Target, a Cullin N-terminal domain-containing protein from Rotaria sp. Silwood1: MLDIYKEYFEAPFVQDSAKFYQREATTFINENPINEYLRWVAQCLVDEENRIKSYLHPSTLEPILKILDNVLIRDNLDRILDEAEFLFNNSRNQGEHVSIIHSPIIALRIRFCALMPKQINVARSVL

Starting binder, a nanobody of 113 residues: EVQLVESGGGVVQPGGSLRLSCVASRIIDSLGRMAWYRQTPGNQRDWLATITIKGNSYYADSVKGRFTVSRDNAKNTVYLQMNSLRPEDTALYYCRDSLRDYWGQGTLVTVSS

Structure prediction before any mutation:
């Protein structure tokens, strides 16, 4: 019964979610500041966890969170880091620009560390 | 204080071309991710094009193939080359630094015969 759920519902659901989030992320990152993108990513993670807890089998949580990490963070990681570094290096008001980026990055810090351990120095310079 | 200034708007016939410029003031040390928007009366600003810090460009479907965004970091300037203009391109055009959320005051483009 769990195998039927995983094959016929969960697998197609995860695949469709990846397509949905890839389209949404492309639109959002091009139309909005990077801090708003990161805040949106953090909210997507919360919303998906709540949806799965409310309506789906718990086995679906890990595959969906992995899709969000890959599609929303990993696939855009170079751009996120470039833009965060730019704001850090070019802020005349260090407190204001650091606060704007720092809060969403803190919320996602564990995921950034898991995705790019080799590039820890760049992530630390944003902090 | 004005940090971005658009120019190059004007009246042009359908099928014509215009090149918009967006110059950053001396207060801005360098350009971030830059974008172009347009607005018609009573509507929200519509995103048109984005150019990243490294120079990669992205376009809305409505302007892809007709508009080209470019940047000249030495002059702190971003350009929007608009070709094959149509009457529906008539709008107030804004430049934005999307990383620091700076906006210009806009330059008017009118496409009319």
């Amino acid at each position: 019964m769990l195998d039927i759920y995983k094959e016929y519902f969960e697998a197609p659901f995860v695949q469709d979610s990846a397509k949905f989030y890839q389209r949404e992320a492309t639109t959002f990152i091009n139309e909005n500041p990077i801090n708003e993108y990161l805040r949106w990513v953090a909210q997507c993670l919360v919303d998906e966890e709540n949806r799965i807890k409310s309506y789906l089998h718990p086995s679906t949580l890990e595959p969906i969170l992995k899709i969000l990490d890959n599609v929303l963070i990993r696939d855009n990681l170079d751009r996120i880091l470039d833009e965060a570094e730019f704001l850090f290096n070019n802020s005349r008001n260090q407190g204001e620009h650091v606060s704007i980026i720092h809060s969403p990055i803190i919320a996602l810090r564990i995921r950034f560390c898991a995705l790019m351990p080799k590039q820890i120095n760049v992530a630390r310079s944003v902090l | 204080e004005v940090q971005l200034v658009e120019s190059g708007g004007g009246v042009v016939q359908p099928g014509g071309s215009l090149r918009l410029s967006c110059v950053a003031s001396r207060i801005i040390d360098s350009l971030g991710r830059m974008a172009w928007y347009r607005q018609t009366p009573g509507n929200q600003r519509d995103w048109l094009a984005t150019i990243t810090i490294k120079g990669n460009s992205y376009y809305a479907d409505s302007v892809k193939g007709r508009f080209t965004v470019s940047r000249d970091n030495a002059k702190n300037t971003v350009y929007l080359q608009m070709n094959s203009l149509r009457p529906e391109d008539t709008a107030l055009y804004y430049c934005r630094d999307s990383l620091r959320d700076y906006w210009g005051q806009g330059t008017l483009v009118t496409v009319s015969s």

The site spans two mostly helical stretches of the target. One runs from I29 to E36, with a short loop at N32 and P33, and offers backbone groups for hydrogen bonding. The other runs from R79 to Q94 and sets acidic D82 and E83 beside hydrophobic F86 and L87. Numbering is sequential along each chain, not by an antibody scheme.

Each step tests one substitution against the working design, the best so far. All structures and changes in binding are computed, not measured.

## Step 1: I53F

Q: Does I53F, in the binder's CDR2, compromise recognition of the target?

A: Yes, predicted recognition is severely compromised. I53 rests against target E83 and F86, whereas the F53 variant cannot be placed reliably. A rigid ring may be too bulky for the space that isoleucine fills. I53 stays.

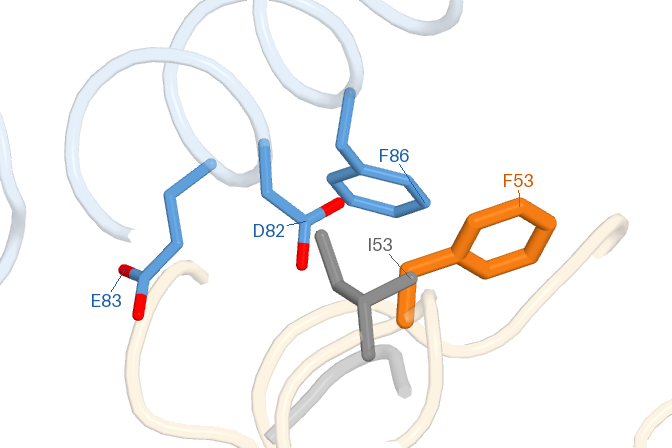
I53F near target D82, E83 and F86, with the old side chain gray, the new one orange and target residues blue. Only one of the repeated predictions is pictured each time, with dashes for its possible hydrogen bonds; a bond that most other predictions lack is treated as absent in the text.

## Step 2: S30F

Q: Is the CDR1 substitution S30F affinity-enhancing, affinity-reducing or neutral?

A: It is predicted to be strongly affinity-reducing. Binder S30 hydrogen-bonds to target N90, and with phenylalanine no convincing complex emerges. Either the lost hydroxyl or the added ring could be responsible. The working design keeps S30.

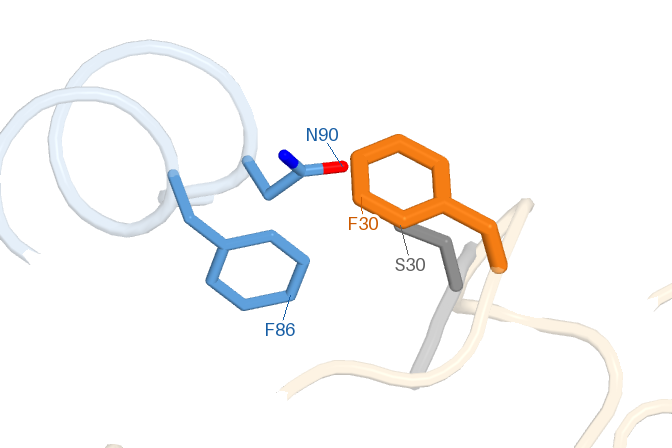
S30F laid onto the earlier design's pose, with target F86 and N90.

## Step 3: G32L

Q: True or false: G32L, in CDR1, would outperform the working design in binding the target.

A: False, it is expected to underperform badly. Binder G32 only grazes target F86, and the leucine variant has no dependable binding mode. There may be no room for a large side chain, or the loop may need glycine's backbone freedom. G32 is retained.

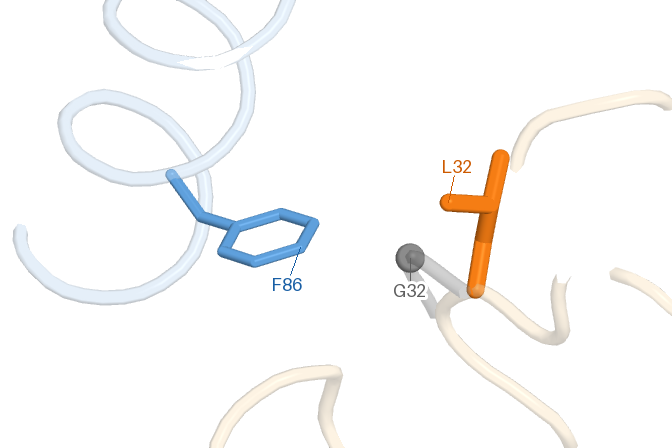
G32L beside target F86.

## Step 4: N56K

Q: Should N56K, in CDR2, be avoided?

A: No, it boosts predicted binding. Neither asparagine nor lysine holds a lasting contact with the target, so direct contacts do not explain the gain. One possibility is that added positive charge suits a site with several acidic residues, even from a distance. N56K enters the working design.

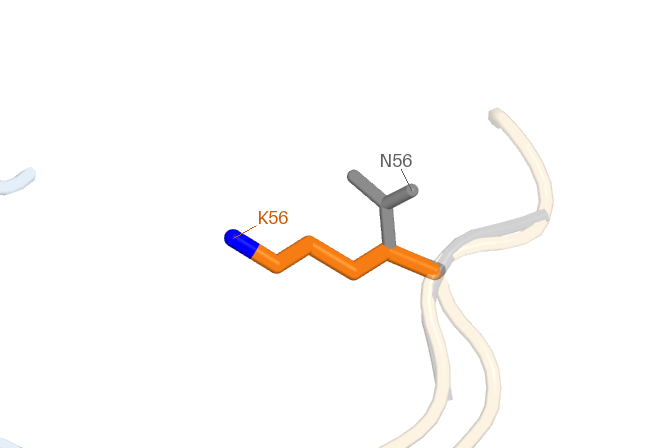
N56K, with no target residue close enough to be drawn.

## Step 5: D101W

Q: Is it correct to say that D101W, in CDR3, outperforms the working design?

A: No, its computed binding is far worse. Binder D101 has no consistent target partner at this stage, yet tryptophan leaves the complex poorly defined. No lost contact accounts for this, though the large indole might crowd the interface or reshape CDR3. D101 stays.

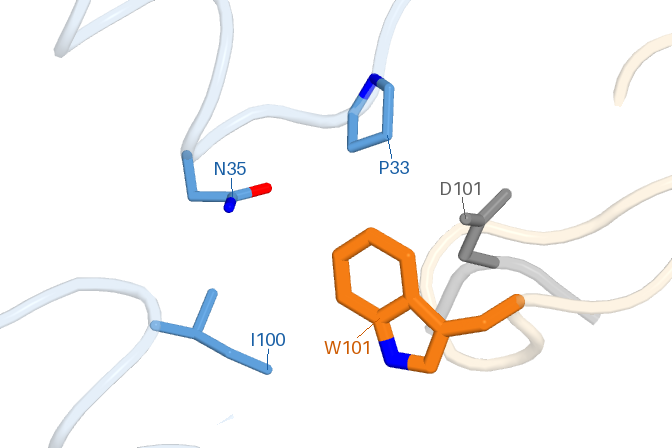
D101W laid onto the earlier design's pose, with target P33, N35 and I100.

## Step 6: L99H

Q: How does L99H, in CDR3, stack up against the working design on binding?

A: It is predicted to fall behind. L99 lies against target E83 and F86, while the histidine variant yields no trustworthy placement. A flat, polar ring perhaps fits this spot less well than leucine does. L99H is set aside.

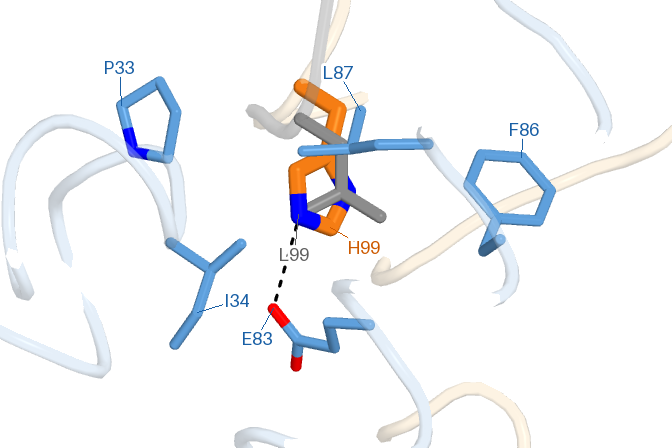
L99H among target P33, I34, E83, F86 and L87.

## Step 7: L99S

Q: Does L99S, at the same CDR3 position, compromise recognition of the target?

A: No, modelled recognition improves. Leucine simply presses against target E83 and F86, whereas serine hydrogen-bonds to E83 and still touches F86. Binder D101 also gains contact with target P33.

A small hydroxyl-bearing side chain seems well matched to a carboxylate next to an aromatic ring. Histidine can also donate a hydrogen bond but fares worse, so size and geometry probably matter as well as polarity. L99S is carried forward.

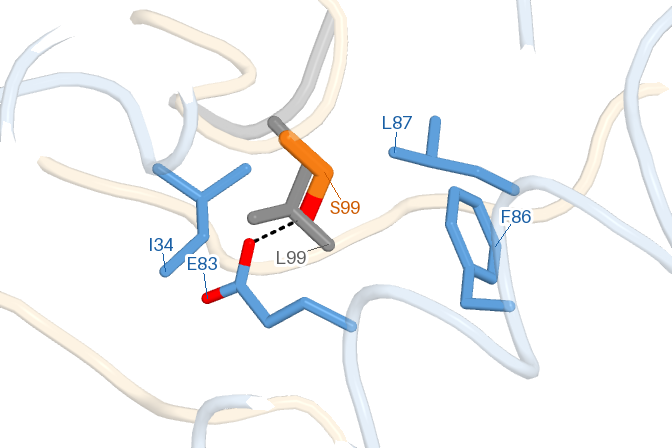
L99S among target I34, E83, F86 and L87.

## Step 8: K54R

Q: How should K54R, in CDR2, be classified: affinity-enhancing, affinity-reducing or neutral?

A: Neutral, by prediction. Lysine and arginine each lie against target D82 and form a salt bridge with it. The shared positive charge appears to matter more than the shape of the group carrying it. With nothing gained, K54 stays.

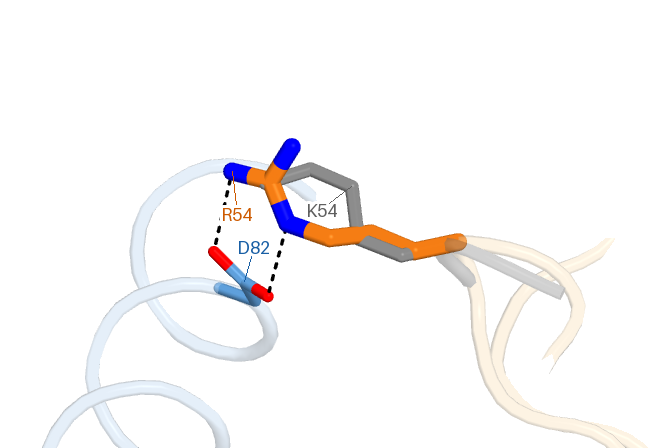
K54R beside target D82.

## Step 9: S98L

Q: True or false: S98L, in CDR3, would outperform the working design.

A: True, it is predicted to bind better. S98 only brushes target N32, P33 and I34. Leucine settles against N32 and P33, and its backbone hydrogen-bonds to the backbone of I34. Elsewhere, binder S30 gains contact with target F86.

Proline's ring offers a nonpolar surface that suits leucine, and this packing may hold the two backbones in position to bond. S98L joins the working design.

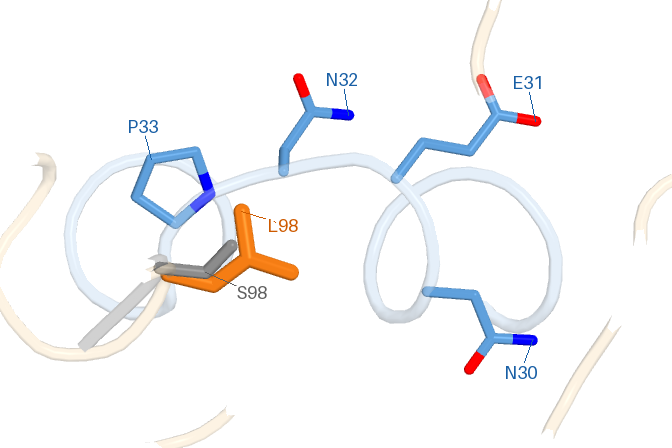
S98L with target N30, E31, N32 and P33.

## Step 10: L98P

Q: Should L98P, at the same position, be avoided?

A: Yes, predicted binding drops sharply. Proline makes only glancing contact with target N32 and P33, and the backbone hydrogen bond to I34 disappears. Proline lacks an amide hydrogen and restricts the backbone, either of which could break that pairing.

The changes spread beyond this position. Binder S30 and R96 lose their packing against target F86 and P33, respectively, and binder W47 loses its hydrogen bond to the target N30 backbone. Binder T52 gains contact with target R79, and R96 bonds to the target E31 backbone, but these apparently do not compensate. L98 stays.

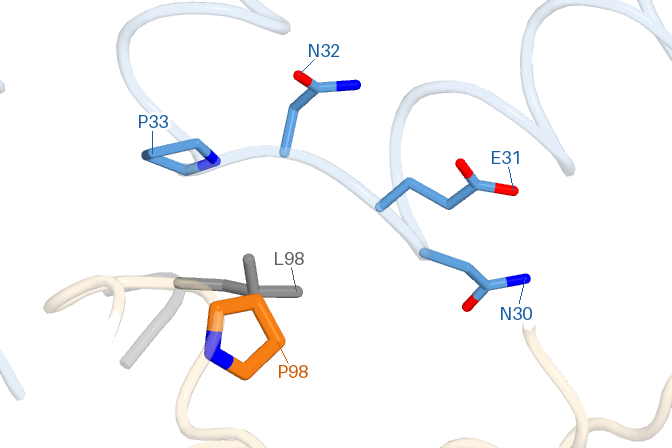
L98P with target N30, E31, N32 and P33.

## Step 11: Y102V

Q: Is it correct to say that Y102V, in CDR3, binds better than the working design?

A: No, predicted performance is on par. Y102 hydrogen-bonds to target Q94, while valine makes no lasting contact. That bond seems to contribute little, perhaps because water can replace it. Y102 is kept.

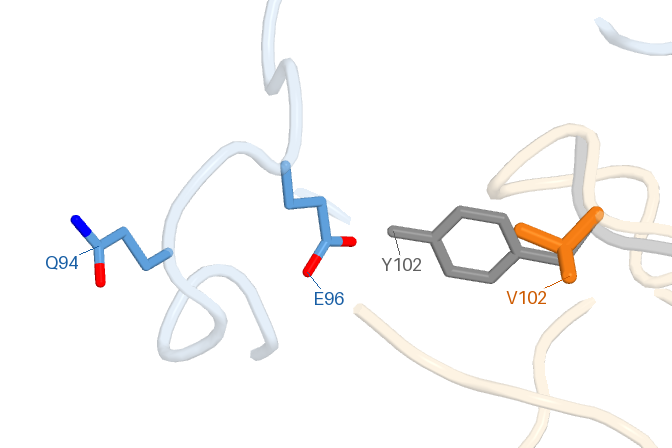
Y102V near target Q94 and E96.

## Step 12: I28Y

Q: How does I28Y, in CDR1, compare with the working design on binding?

A: The two are roughly level in the prediction. Binder I28 just skims target N93, and tyrosine finds no stable partner. The position probably lies too far toward the edge for a larger side chain to help. I28 remains.

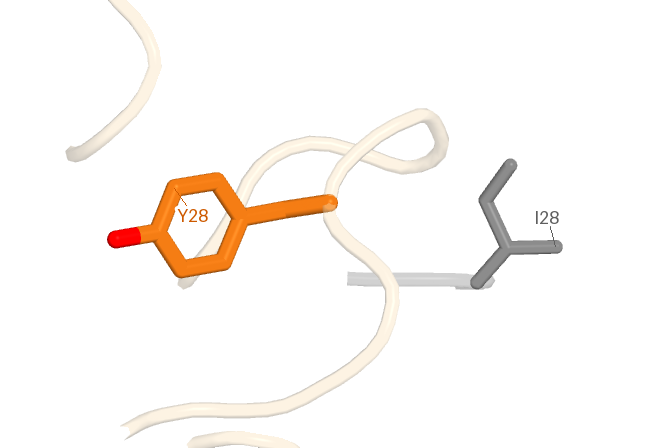
I28Y, with the old binder laid onto the new pose and no target residue close enough to be drawn.

## Step 13: K56R

Q: Does K56R, in CDR2, compromise recognition of the target?

A: No, computed recognition is essentially unaffected. Neither side chain engages the target consistently. The tie fits the idea that positive charge underlies the gain from N56K, although it does not prove it. K56 stays.

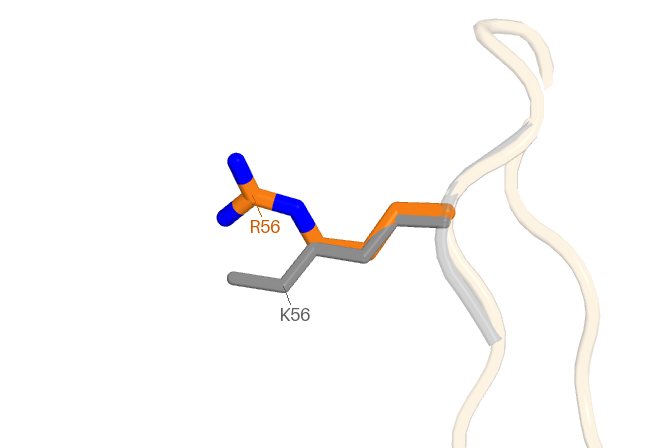
K56R, with no target residue near enough to be drawn.

## Step 14: L98R

Q: Does L98R, in CDR3, count as affinity-enhancing, affinity-reducing or neutral?

A: Affinity-reducing, by a large predicted margin. L98 provides packing against target N32 and P33 and a backbone bond to I34, while the arginine variant cannot be positioned with confidence. A long, charged side chain probably fits poorly against this loop. Whatever positive charge offers at binder position 56, it does not help everywhere. L98 is retained.

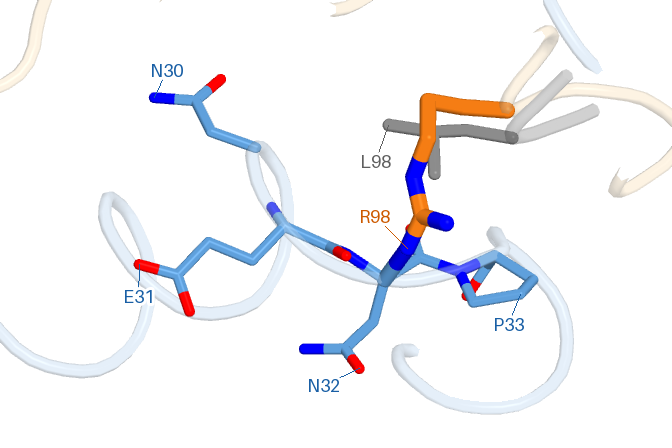
L98R with target N30, E31, N32 and P33.

## Step 15: R26T

Q: True or false: R26T, in CDR1, would outperform the working design.

A: False, the two are expected to tie. Neither residue keeps in touch with the target. Binder S30 loses its contact with target F86 at no evident cost, suggesting that this contact is a minor one. R26 stays.

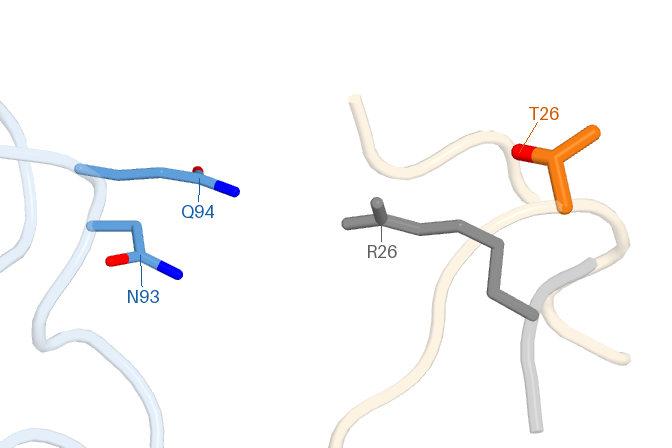
R26T with target N93 and Q94.

## Step 16: S30M

Q: Should S30M, in CDR1, be avoided?

A: Not necessarily; its predicted effect is neutral. Serine and methionine both rest against target F86. Flexible methionine may adapt where a rigid phenylalanine cannot, although S30F belongs to an earlier background and the comparison is imperfect. The working design keeps S30.

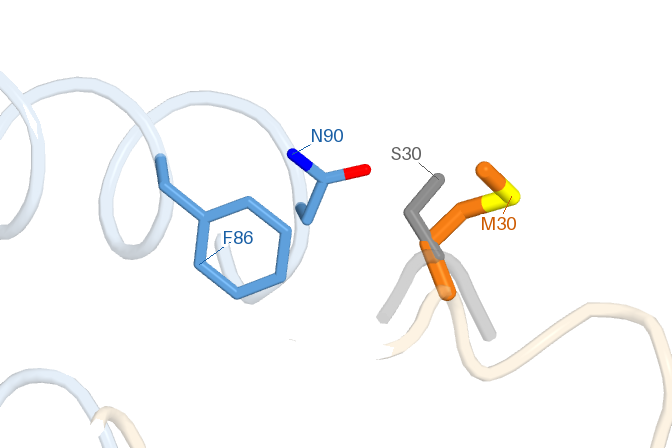
S30M with target F86 and N90.

## What the target wants

The best design carries N56K, S98L and L99S: EVQLVESGGGVVQPGGSLRLSCVASRIIDSLGRMAWYRQTPGNQRDWLATITIKGKSYYADSVKGRFTVSRDNAKNTVYLQMNSLRPEDTALYYCRDLSRDYWGQGTLVTVSS

It is predicted to bind far better than the starting nanobody, with moderate confidence in the modelled interface.

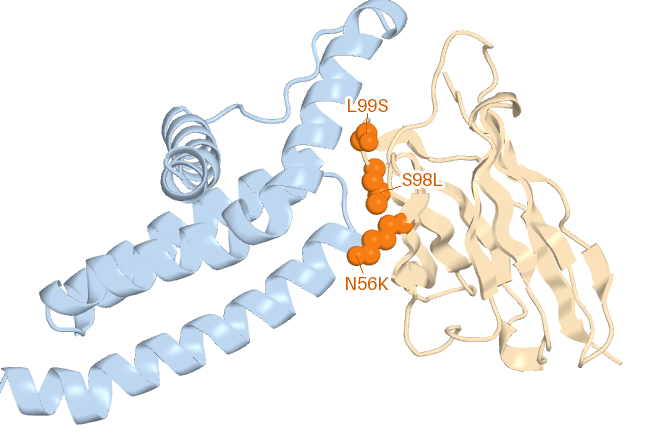
The whole final complex, with the target pale blue, the binder pale orange and the side chains that differ from the start as orange spheres.

Around the target's N32 and P33 loop, the predictions favor backbone hydrogen bonds supported by nonpolar packing. Binder L98 covers the loop and pairs with the backbone of target I34. Binder R33, Y37, W47 and T50 bond to the target backbone from I29 to N32, though no substitution tests their importance.

Along the helix bearing target D82, E83 and F86, the predictions favor complementary charge and modest bulk. Lysine or arginine at binder position 54 pairs with D82, and binder R33 forms a salt bridge with E83. Isoleucine at position 53 fits against E83 and F86, while serine at 99 supplies a small hydrogen-bond donor for E83. Binder R100 adds packing against target F86 and L87. A basic residue at position 56 is also favored, despite having no lasting contact.

Binder positions 26, 28 and 102 tolerate the substitutions tried, and position 30 accepts methionine. The predictions disfavor phenylalanine at 30 or 53, leucine at 32, tryptophan at 101, histidine at 99, and proline or arginine at 98.